The target is Activator of Hsp90 ATPase homologue 1/2-like C-terminal domain-containing protein.

Target sequence: MSEKEKITIEATVNVNVKKVWEYWTEPECIKRWNTASEDWHTTIAENDLRVGGKFLSRMEAKDGSFGFDFGGVYDEVELHKLISYTLGDERKVRIIFEENGNKTEITEIFEAESENSVELQKNGWQSILDNFKKYSEEAAK

Starting binder sequence: QTLNLFGTKITEEELDEMERDPEVGIRMLAKVFRSKAERLAEEGDIKKAKFDIALFSRAAGWMRRLLYNNPSKLIGIIREVMRRQ

Computed backbone of the complex, before any changes:
């Protein structure tokens, strides 16, 4: 039995939940907000958004020499409310979308990997969520 | 021979150990990303540093699977990248 520490991150996105869901789940949108750094870019994003479906993002060094795949299998999909999935090392991720008027409250809960501190992982994942917020608010204009 | 992945030196002995032991491999990859992130933070690139930590954290499972299923492929790619630098 592997008990992993859970980390919670949050964002308030000034975009309605229907558009937030689209930006979170559409492969071409994922490619834009899910960038790791200027040294890396996402070249493939595939998303079979259903229970038992798989997602895949290919992260490549910009010089084209090296790459990783990031992916998982969906455990829960409730349109405009909830996504959860299991990563390749069995760590679970749960994303809750709550409609608040024309805004969306996102809560993301993920299990920590064992190599980095909880603080480093929280700050890193929060930075991606903040990038999603920024992307979404710009895209909705 | 010491090879350089994203500014972190890796010896041939370390690469061989990564190939033999997936858990050593994942620890070394974590070190590579963390060291790069630390250098970025020292240069004032805090957002880039955070992204590199998140990239490893999100992809660790797929990296571990690749190391278990086909370690020679991943280690071979790493060696080729390092030789080009």
């Amino acid at each position: 039995m592997s008990e992993k520490e859970k980390i919670t991150i949050e964002a308030t996105v000034n975009v309605n939940v229907k558009k937030v869901w689209e930006y979170w789940t559409e492969p071409e949108c994922i490619k834009r907000w899910n960038t790791a750094s200027e040294d890396w870019h996402t070249t493939i994003a595939e998303n079979d958004l259903r229970v038992g479906g798989k997602f895949l993002s290919r992260m490549e060094a910009k010089d084209g020499s090296f790459g990783f795949d990031f992916g998982g299998v969906y455990d829960e999909v409730e349109l405009h409310k909830l996504i959860s999935y299991t990563l390749g090392d069995e760590r679970k991720v749960r994303i809750i979308f709550e409609e608040n008027g024309n805004k969306t409250e996102i809560t993301e809960i993920f299990e920590a990997e064992s190599e980095n501190s909880v603080e480093l992982q929280k700050n890193g994942w929060q930075s991606i969520l903040d990038n999603f917020k920024k992307y979404s608010e710009e895209a909705a204009k | 021979q010491t090879l350089n992945l994203f500014g972190t030196k890796i010896t041939e002995e370390e690469l061989d150990e990564m190939e033999r032991d997936p858990e050593v491999g994942i620890r070394m990859l974590a070190k590579v990303f963390r060291s790069k992130a630390e250098r970025l933070a020292e240069e004032g690139d805090i957002k880039k540093a955070k992204f590199d930590i998140a990239l490893f954290s999100r992809a660790a499972g797929w990296m571990r699977r690749l190391l278990y299923n086909n370690p020679s492929k991943l280690i071979g790619i790493i060696r080729e990248v390092m030789r080009r630098q």

All structures and binding effects described here are inferred by computation, and none has been measured.

## Variant 1: Arg34Glu/Lys50Arg

The starting binder is the first baseline. Its Arg34, in helix 2, hydrogen-bonds to target Asn116 and the backbone of Glu115, while Lys50, in helix 3, lies against target Asn123 and Ser127. Arg34Glu/Lys50Arg ranks lower. Arg50 keeps the lysine's contacts, but Glu34 finds no stable partner. The likely cost is the loss of those hydrogen bonds, together with a negative charge placed near target Glu115.

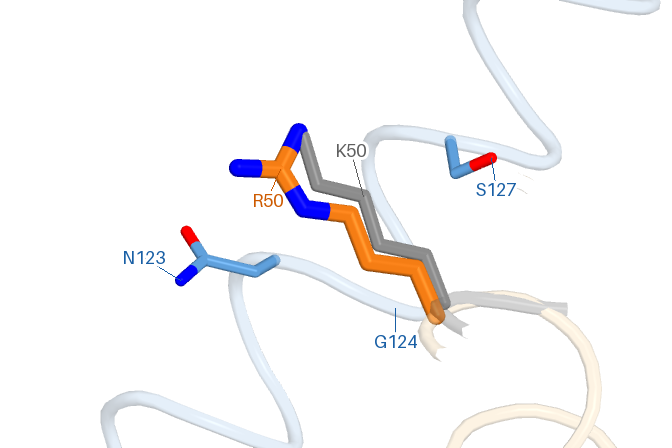
Lys50Arg beside target Asn123, Gly124 and Ser127, with the old side chain gray, the new one orange and target residues blue. Here and below, any dashes link polar atoms that lie close in one sampled model; the text counts only contacts that most of the models share.

## Variant 2: Trp62His/Met63Leu

In helix 3, Trp62 covers the target strand from Asp69 to Gly71 and hydrogen-bonds to the Gly71 backbone, and Met63 touches target Phe68. Trp62His/Met63Leu leaves the ranking about the same and is not kept. His62 still meets target Asp69 and Phe70, now bonding to the Asp69 backbone, and Leu63 retains target Phe68. This strand apparently does not require a ring as large as tryptophan's.

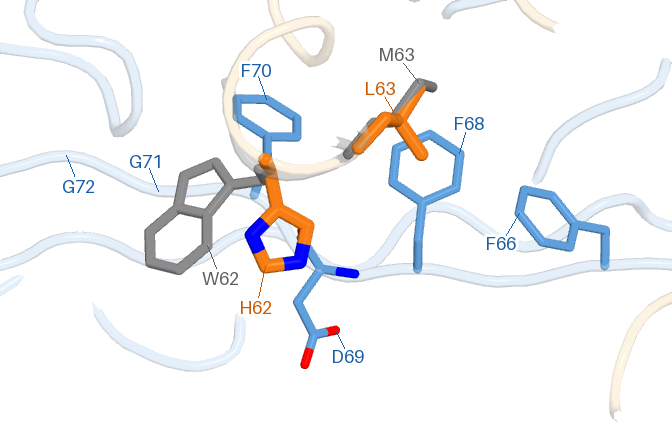
Trp62His/Met63Leu with target Phe68, Asp69, Phe70 and Gly71.

## Variant 3: Lys47Tyr/Gly61His

Lys47Tyr/Gly61His changes a lysine that hydrogen-bonds to target Asn131 near the like charge of Lys134, and a glycine that only grazes target Gly88, Asp89 and Arg91. The predicted effect is neutral, so the baseline stands. Tyr47 keeps the hydrogen bond and adds target Ala36, and His61 reaches target Phe70, Gly88 and Asp89. Binder Trp62, however, loses target Phe70 and its bond to Gly71, so gains and losses may cancel.

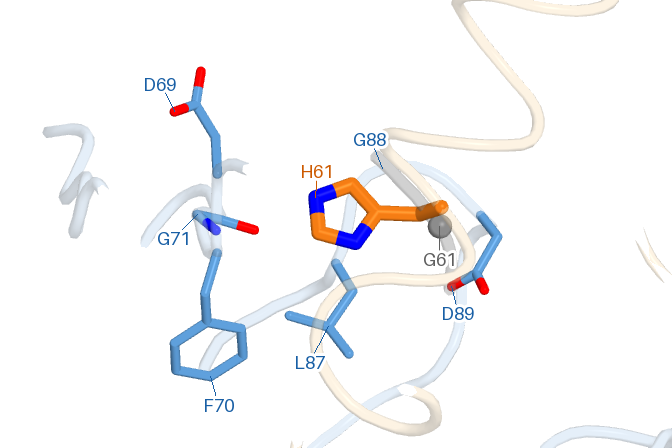
Gly61His among target Phe70, Leu87, Gly88 and Asp89.

## Variant 4: Asp52Tyr/Trp62Asp

Asp52, in helix 3, hydrogen-bonds to target Ser37, and Trp62 lies along target Asp69 to Gly71. Asp52Tyr/Trp62Asp is predicted to bind more tightly and becomes the baseline. Tyr52 rests against target Trp40 and hydrogen-bonds to both Asp39 and Trp40, while Asp62 preserves contact with target Asp69 and Phe70 and the bond to the Gly71 backbone. Binder Phe51 also gains target Trp40. Exchanging a carboxylate for an aromatic ring beside an acidic target loop is a plausible source of the gain, although neither mutation is tested alone.

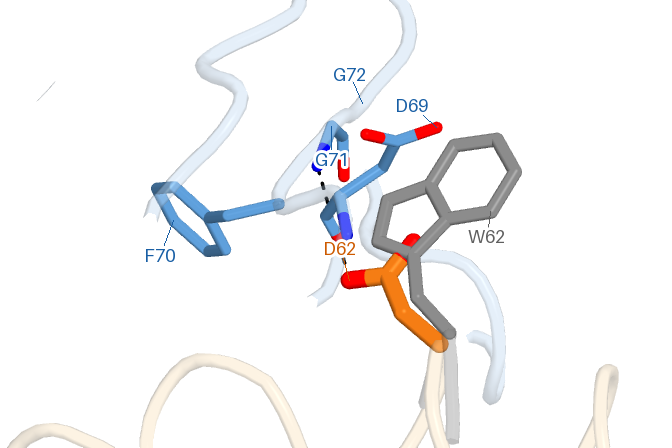
Trp62Asp beside target Asp69, Phe70, Gly71 and Gly72.

## Variant 5: Phe56Lys/Arg58Trp

Midway along helix 3, Phe56 lies against target Glu113 and Glu115. Binder Arg58 contacts target Phe70, Trp125 and Ile128, and its backbone bonds to target Arg91. The calculation strongly disfavors Phe56Lys/Arg58Trp. Lys56 forms a salt bridge with target Glu113, and Trp58 additionally reaches target Asn34, Met59 and Phe68, but binder Ser57 loses its hydrogen bond to target Gln121. The bulky indole may disturb the seating of the helix, or the ring at position 56 may be missed.

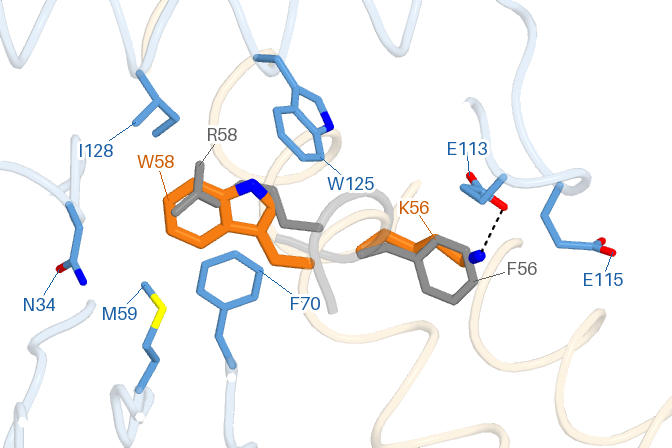
Phe56Lys/Arg58Trp with target Phe70, Glu113, Glu115, Trp125 and Ile128.

## Variant 6: Lys47Arg/Lys50Leu

Binder Lys47 now touches target Ala36 and remains near Lys134, while Lys50 meets target Asn123 and Ser127. Lys47Arg/Lys50Leu ranks level with the baseline and is set aside. Arg47 loses target Ala36 and keeps the like-charge pairing, and Leu50 adds target Gly124. Position 50 seems not to need its charge.

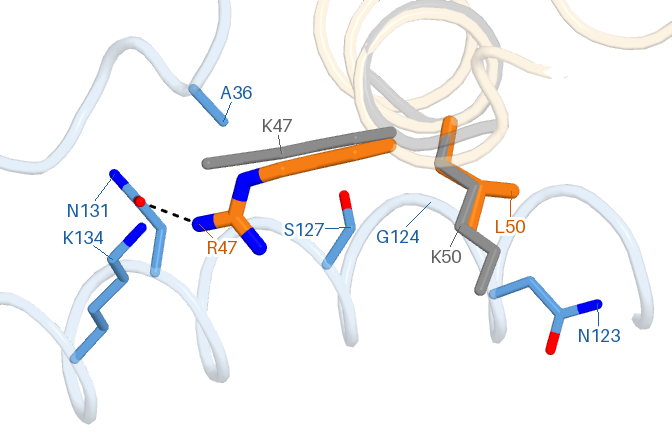
Lys47Arg/Lys50Leu with target Ala36, Asn123, Gly124, Ser127 and Lys134.

## Variant 7: Lys47Glu/Lys50Asn

Lys47Glu/Lys50Asn reverses the charge near target Ala36 and Lys134 and shortens the side chain against target Asn123 and Ser127. The ranking is essentially unchanged, and the baseline stays. Glu47 makes no lasting contact, and Asn50 keeps only target Asn123, which suggests that the lysines' lost contacts contribute little.

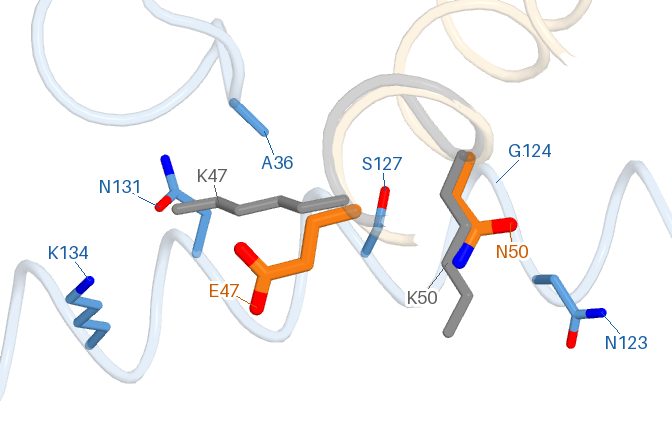
Lys47Glu/Lys50Asn with target Ala36, Asn123, Ser127 and Lys134.

## Variant 8: Phe51Tyr/Arg58Gln

Binder Phe51 nestles among target Thr35, Ala36, Ser37, Trp40 and Ile128, and Arg58 lies across target Phe70, Trp125 and Ile128. Phe51Tyr/Arg58Gln is neither favored nor disfavored and is not adopted. Tyr51 keeps the ring's contacts and bonds to the backbone of target Asn34, though binder Tyr52 loses its bond to target Asp39. Gln58 still meets target Phe70 and Trp125, so a flexible chain of sufficient length may matter more there than charge.

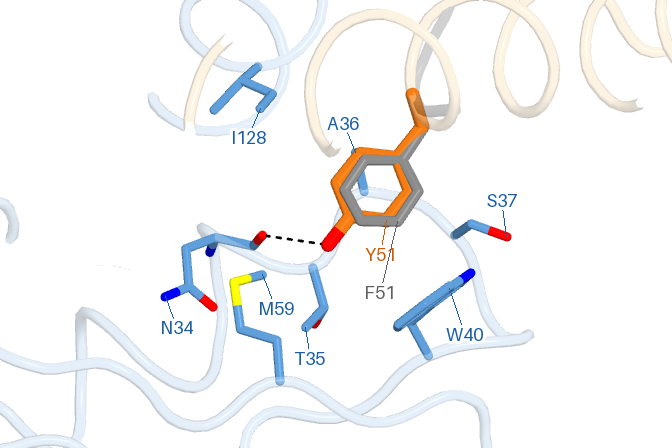
Phe51Tyr among target Asn34, Thr35, Ala36, Ser37, Trp40 and Ile128.

## Variant 9: Phe51Ser/Phe56Ala

Phe51Ser/Phe56Ala removes the ring between the target's Thr35 to Ser37 loop and Ile128, and the ring against target Glu113 and Glu115. The variant is predicted to bind far more weakly. Ser51 bonds to the backbone of target Ala36 but no longer reaches Thr35, Trp40 or Ile128, and Ala56 only brushes target Asn116. Binder Tyr52 also loses its packing with target Trp40. A new hydrogen bond probably cannot repay so much lost nonpolar contact, though each mutation's share is unknown.

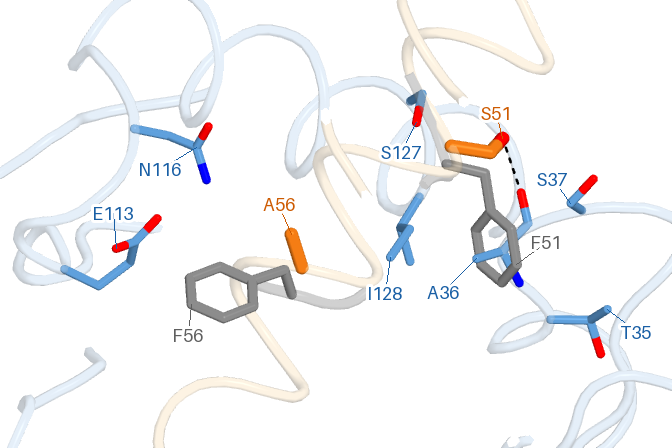
Phe51Ser/Phe56Ala with target Thr35, Ala36, Ser37, Glu113, Asn116 and Ile128.

## Variant 10: Phe33Trp/Ser57Lys

Phe33, in helix 2, touches target Phe66. Binder Ser57 hydrogen-bonds to target Gln121 and Trp125 and, through its backbone, to Arg91. Phe33Trp/Ser57Lys ranks far lower. The calculation cannot place this binder reliably, so no new contacts can be described. A long, charged lysine may not fit the serine's polar niche, but the larger ring at position 33 could also contribute.

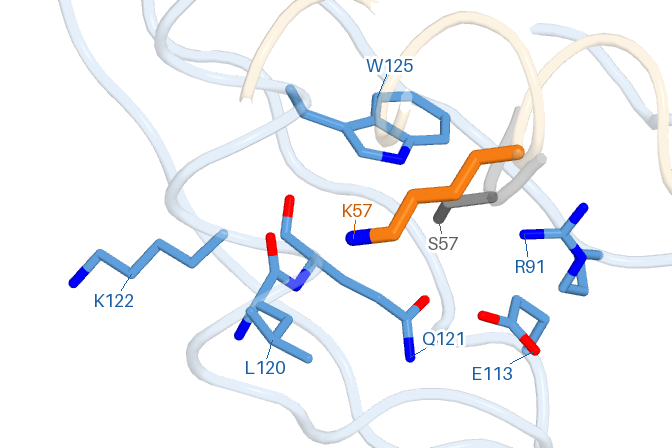
Ser57Lys, superimposed on the baseline pose, with target Arg91, Glu113, Gln121 and Trp125.

## Variant 11: Arg58Ser/Gly61Arg

Binder Arg58 spans target Phe70, Trp125 and Ile128, and the backbones of Arg58 and Gly61 bond to target Arg91 and Asp89, respectively. For Arg58Ser/Gly61Arg, the predicted effect is strongly negative. Ser58 retains only target Phe70, Arg61 lies against target Leu87 and Gly88, and both backbone bonds disappear. Serine is probably too short to do what arginine and glutamine do at position 58, and Arg61 may add a penalty of its own.

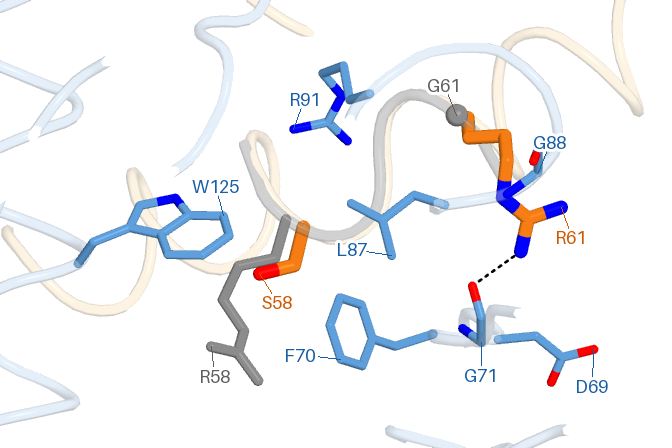
Arg58Ser/Gly61Arg with target Phe70, Leu87, Gly88, Arg91 and Trp125.

## Variant 12: Lys50Asn/Ile78Leu

Binder Lys50 contacts target Asn123 and Ser127, and Ile78, in helix 4, contacts target Phe66. Lys50Asn/Ile78Leu ranks higher and is carried forward as the baseline. Asn50 keeps target Asn123, and Leu78 keeps target Phe66. Elsewhere, binder Phe6, Phe33 and Lys48 gain target Ala61, Trp40 and Ser37, respectively. The mutated residues' own contacts do not explain the gain. Since Lys50Asn is part of the neutral variant 7, a subtle repacking around Leu78 is possible but unproven.

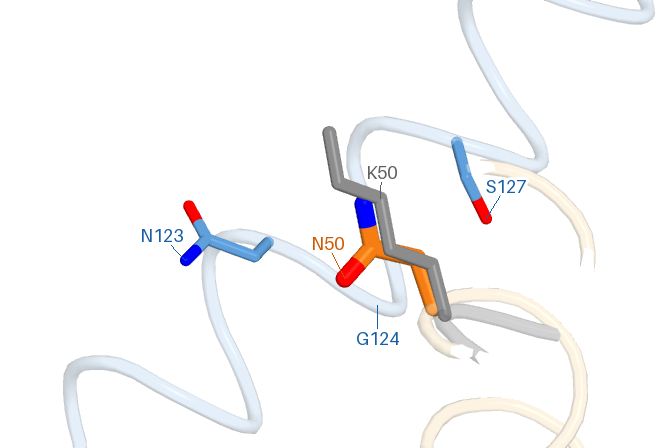
Lys50Asn beside target Asn123, Gly124 and Ser127.

## Variant 13: Lys47Thr/Asn50His

In this baseline, Lys47 scarcely reaches target Ser127, and Asn50 touches target Asn123. Lys47Thr/Asn50His makes no appreciable difference to the ranking and is not retained. Thr47 and His50 reproduce the same sparse contacts, as would be expected of tolerant positions at the rim of an interface.

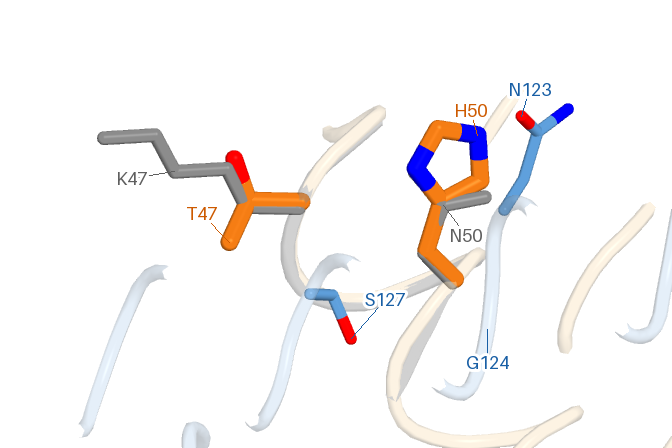
Lys47Thr/Asn50His with target Asn123, Gly124 and Ser127.

## Variant 14: Tyr52His/Leu55Glu

Binder Tyr52 both rests against and hydrogen-bonds to target Asp39 and Trp40, and Leu55 contacts target Trp40 and Phe68. Tyr52His/Leu55Glu is disfavored by the calculation. His52 touches target Trp40 without the hydrogen bonds, and Glu55 trades the aromatic partners for target Met59. Both the lost bonds and a carboxylate in nonpolar surroundings are likely costs.

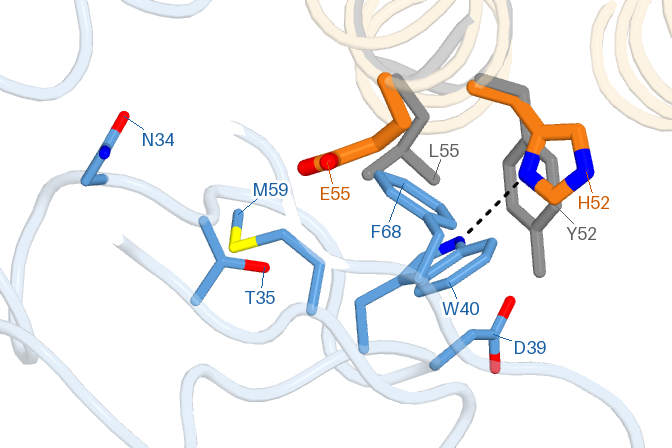
Tyr52His/Leu55Glu with target Asp39, Trp40, Met59 and Phe68.

## Variant 15: Arg34Gln/Tyr52Ile

Arg34Gln/Tyr52Ile replaces the arginine that bonds to target Glu115 and Asn116 and touches Leu120, and the tyrosine that bonds to target Asp39 and Trp40. Binding is predicted to be weaker. Gln34 preserves the hydrogen bonds but loses target Leu120, whereas Ile52 keeps only nonpolar contact with target Trp40. The loss of tyrosine's hydrogen bonds is a plausible cause, although a cost at position 34 cannot be excluded.

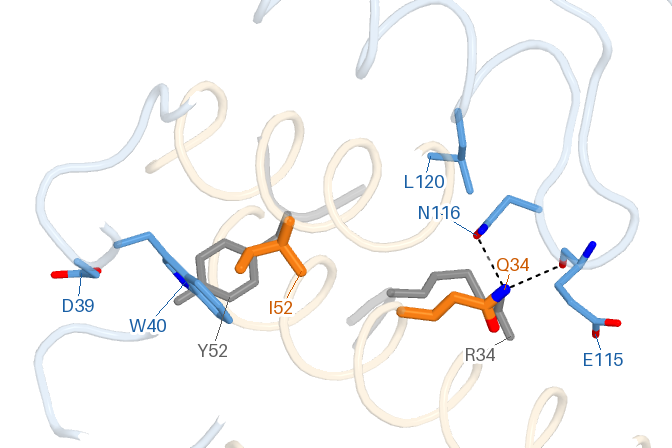
Arg34Gln/Tyr52Ile with target Asp39, Trp40, Glu115, Asn116 and Leu120.

## Variant 16: Ser57Trp/Ala59His

Binder Ser57 hydrogen-bonds to target Gln121 and Trp125, and Ala59 sits against target Phe68 and Phe70. With Ser57Trp/Ala59His, the design ranks far lower. Trp57 touches a broad patch that includes target Phe70, Leu87, Val93 and Phe110, and His59 meets target Met59 and Phe68. Yet the bonds to target Gln121 and Trp125 vanish, as do those from the backbones of binder Arg58 and Gly61. The added bulk probably displaces a closely seated helix, so a longer list of contacts need not mean a better fit.

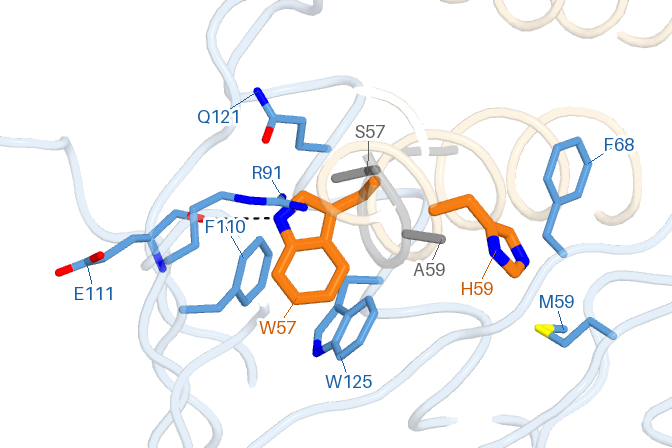
Ser57Trp/Ala59His with target Met59, Phe68, Arg91, Phe110, Gln121 and Trp125.

## Variant 17: Ala60Arg/Arg65Asn

Binder Ala60 touches target Glu113, and Arg65 touches target Gly88. Ala60Arg/Arg65Asn has a neutral predicted effect, leaving the baseline in place. Arg60 forms a salt bridge with target Asp89, and Asn65 bonds to the backbone of target Gly88. These gains may be offset as binder Arg58 loses its backbone bond to target Arg91 and binder Ala59 loses target Phe70.

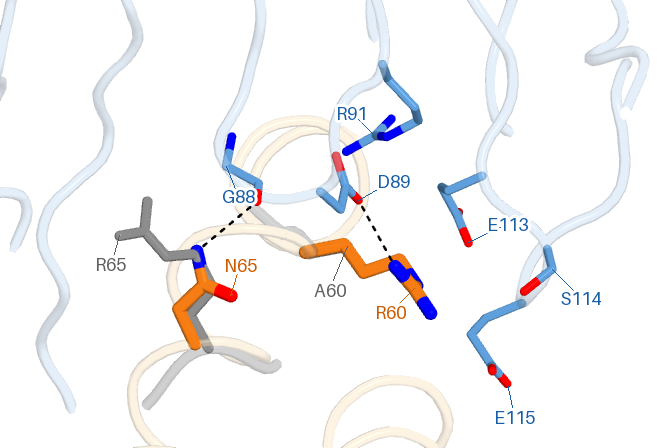
Ala60Arg/Arg65Asn with target Gly88, Asp89, Arg91 and Glu113.

## Variant 18: Lys48Asn/Tyr52Ile

Binder Lys48 lies against target Ser37, and Tyr52 engages target Asp39 and Trp40. The predicted effect of Lys48Asn/Tyr52Ile is negative. Asn48 adds a hydrogen bond to target Ser37, but Ile52 merely touches target Trp40. Variants 14, 15 and 18 all replace Tyr52 and all rank lower despite different partner mutations, which suggests that its combination of ring and hydroxyl suits this site.

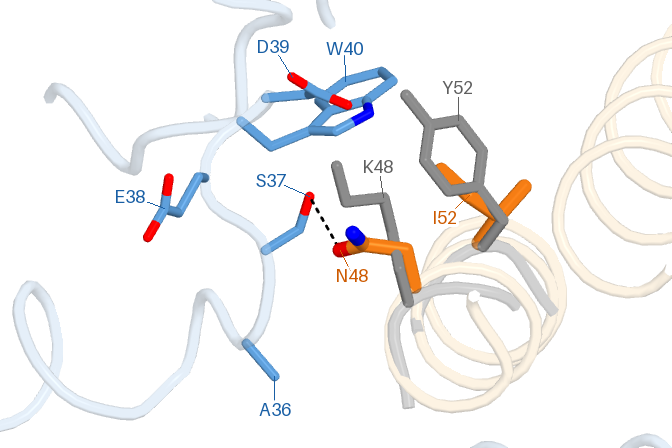
Lys48Asn/Tyr52Ile with target Ser37, Glu38, Asp39 and Trp40.

## The resulting design

The best design overall is variant 12. It carries Lys50Asn/Asp52Tyr/Trp62Asp/Ile78Leu, ranks far higher than the starting binder and has a confidently predicted interface.

Final binder sequence: QTLNLFGTKITEEELDEMERDPEVGIRMLAKVFRSKAERLAEEGDIKKANFYIALFSRAAGDMRRLLYNNPSKLIGILREVMRRQ

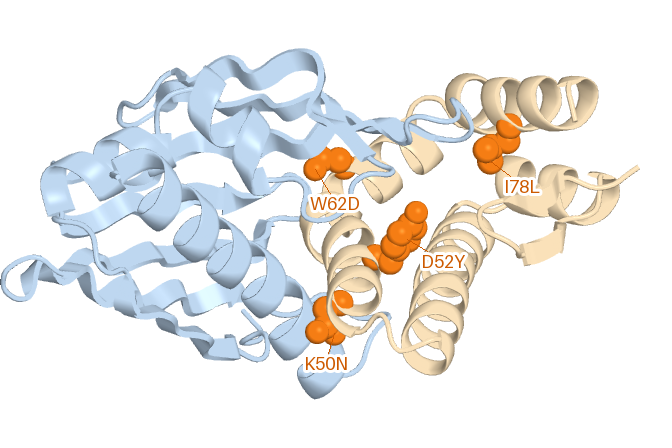
The whole final complex, with the target pale blue, the binder pale orange and the side chains that differ from the start as orange spheres.

## What the predictions favor

Binder helix 3 carries most of the modelled interface. Around target Trp40, the predictions favor an aromatic ring at binder position 51, tyrosine at 52 and a nonpolar residue such as leucine at 55. Further along, they favor phenylalanine at 56, a small hydrogen-bonding serine at 57, a long, flexible arginine or glutamine at 58 and a small residue at 59. Outside this helix, they favor Arg34 as a hydrogen-bond donor to the target's Glu115 and Asn116 loop, and nonpolar side chains such as binder Leu78 around target Phe66. Because the mutations come in pairs, these assignments remain inferences.

Binder positions 47 and 50 accept varied chemistry, and 62 does not need a large ring. The calculation disfavors variants that add bulk at 57 and 59, put tryptophan or serine at 58, strip the rings from 51 and 56, replace Tyr52, or introduce glutamate at 34 or 55, even when they offer new contacts in return.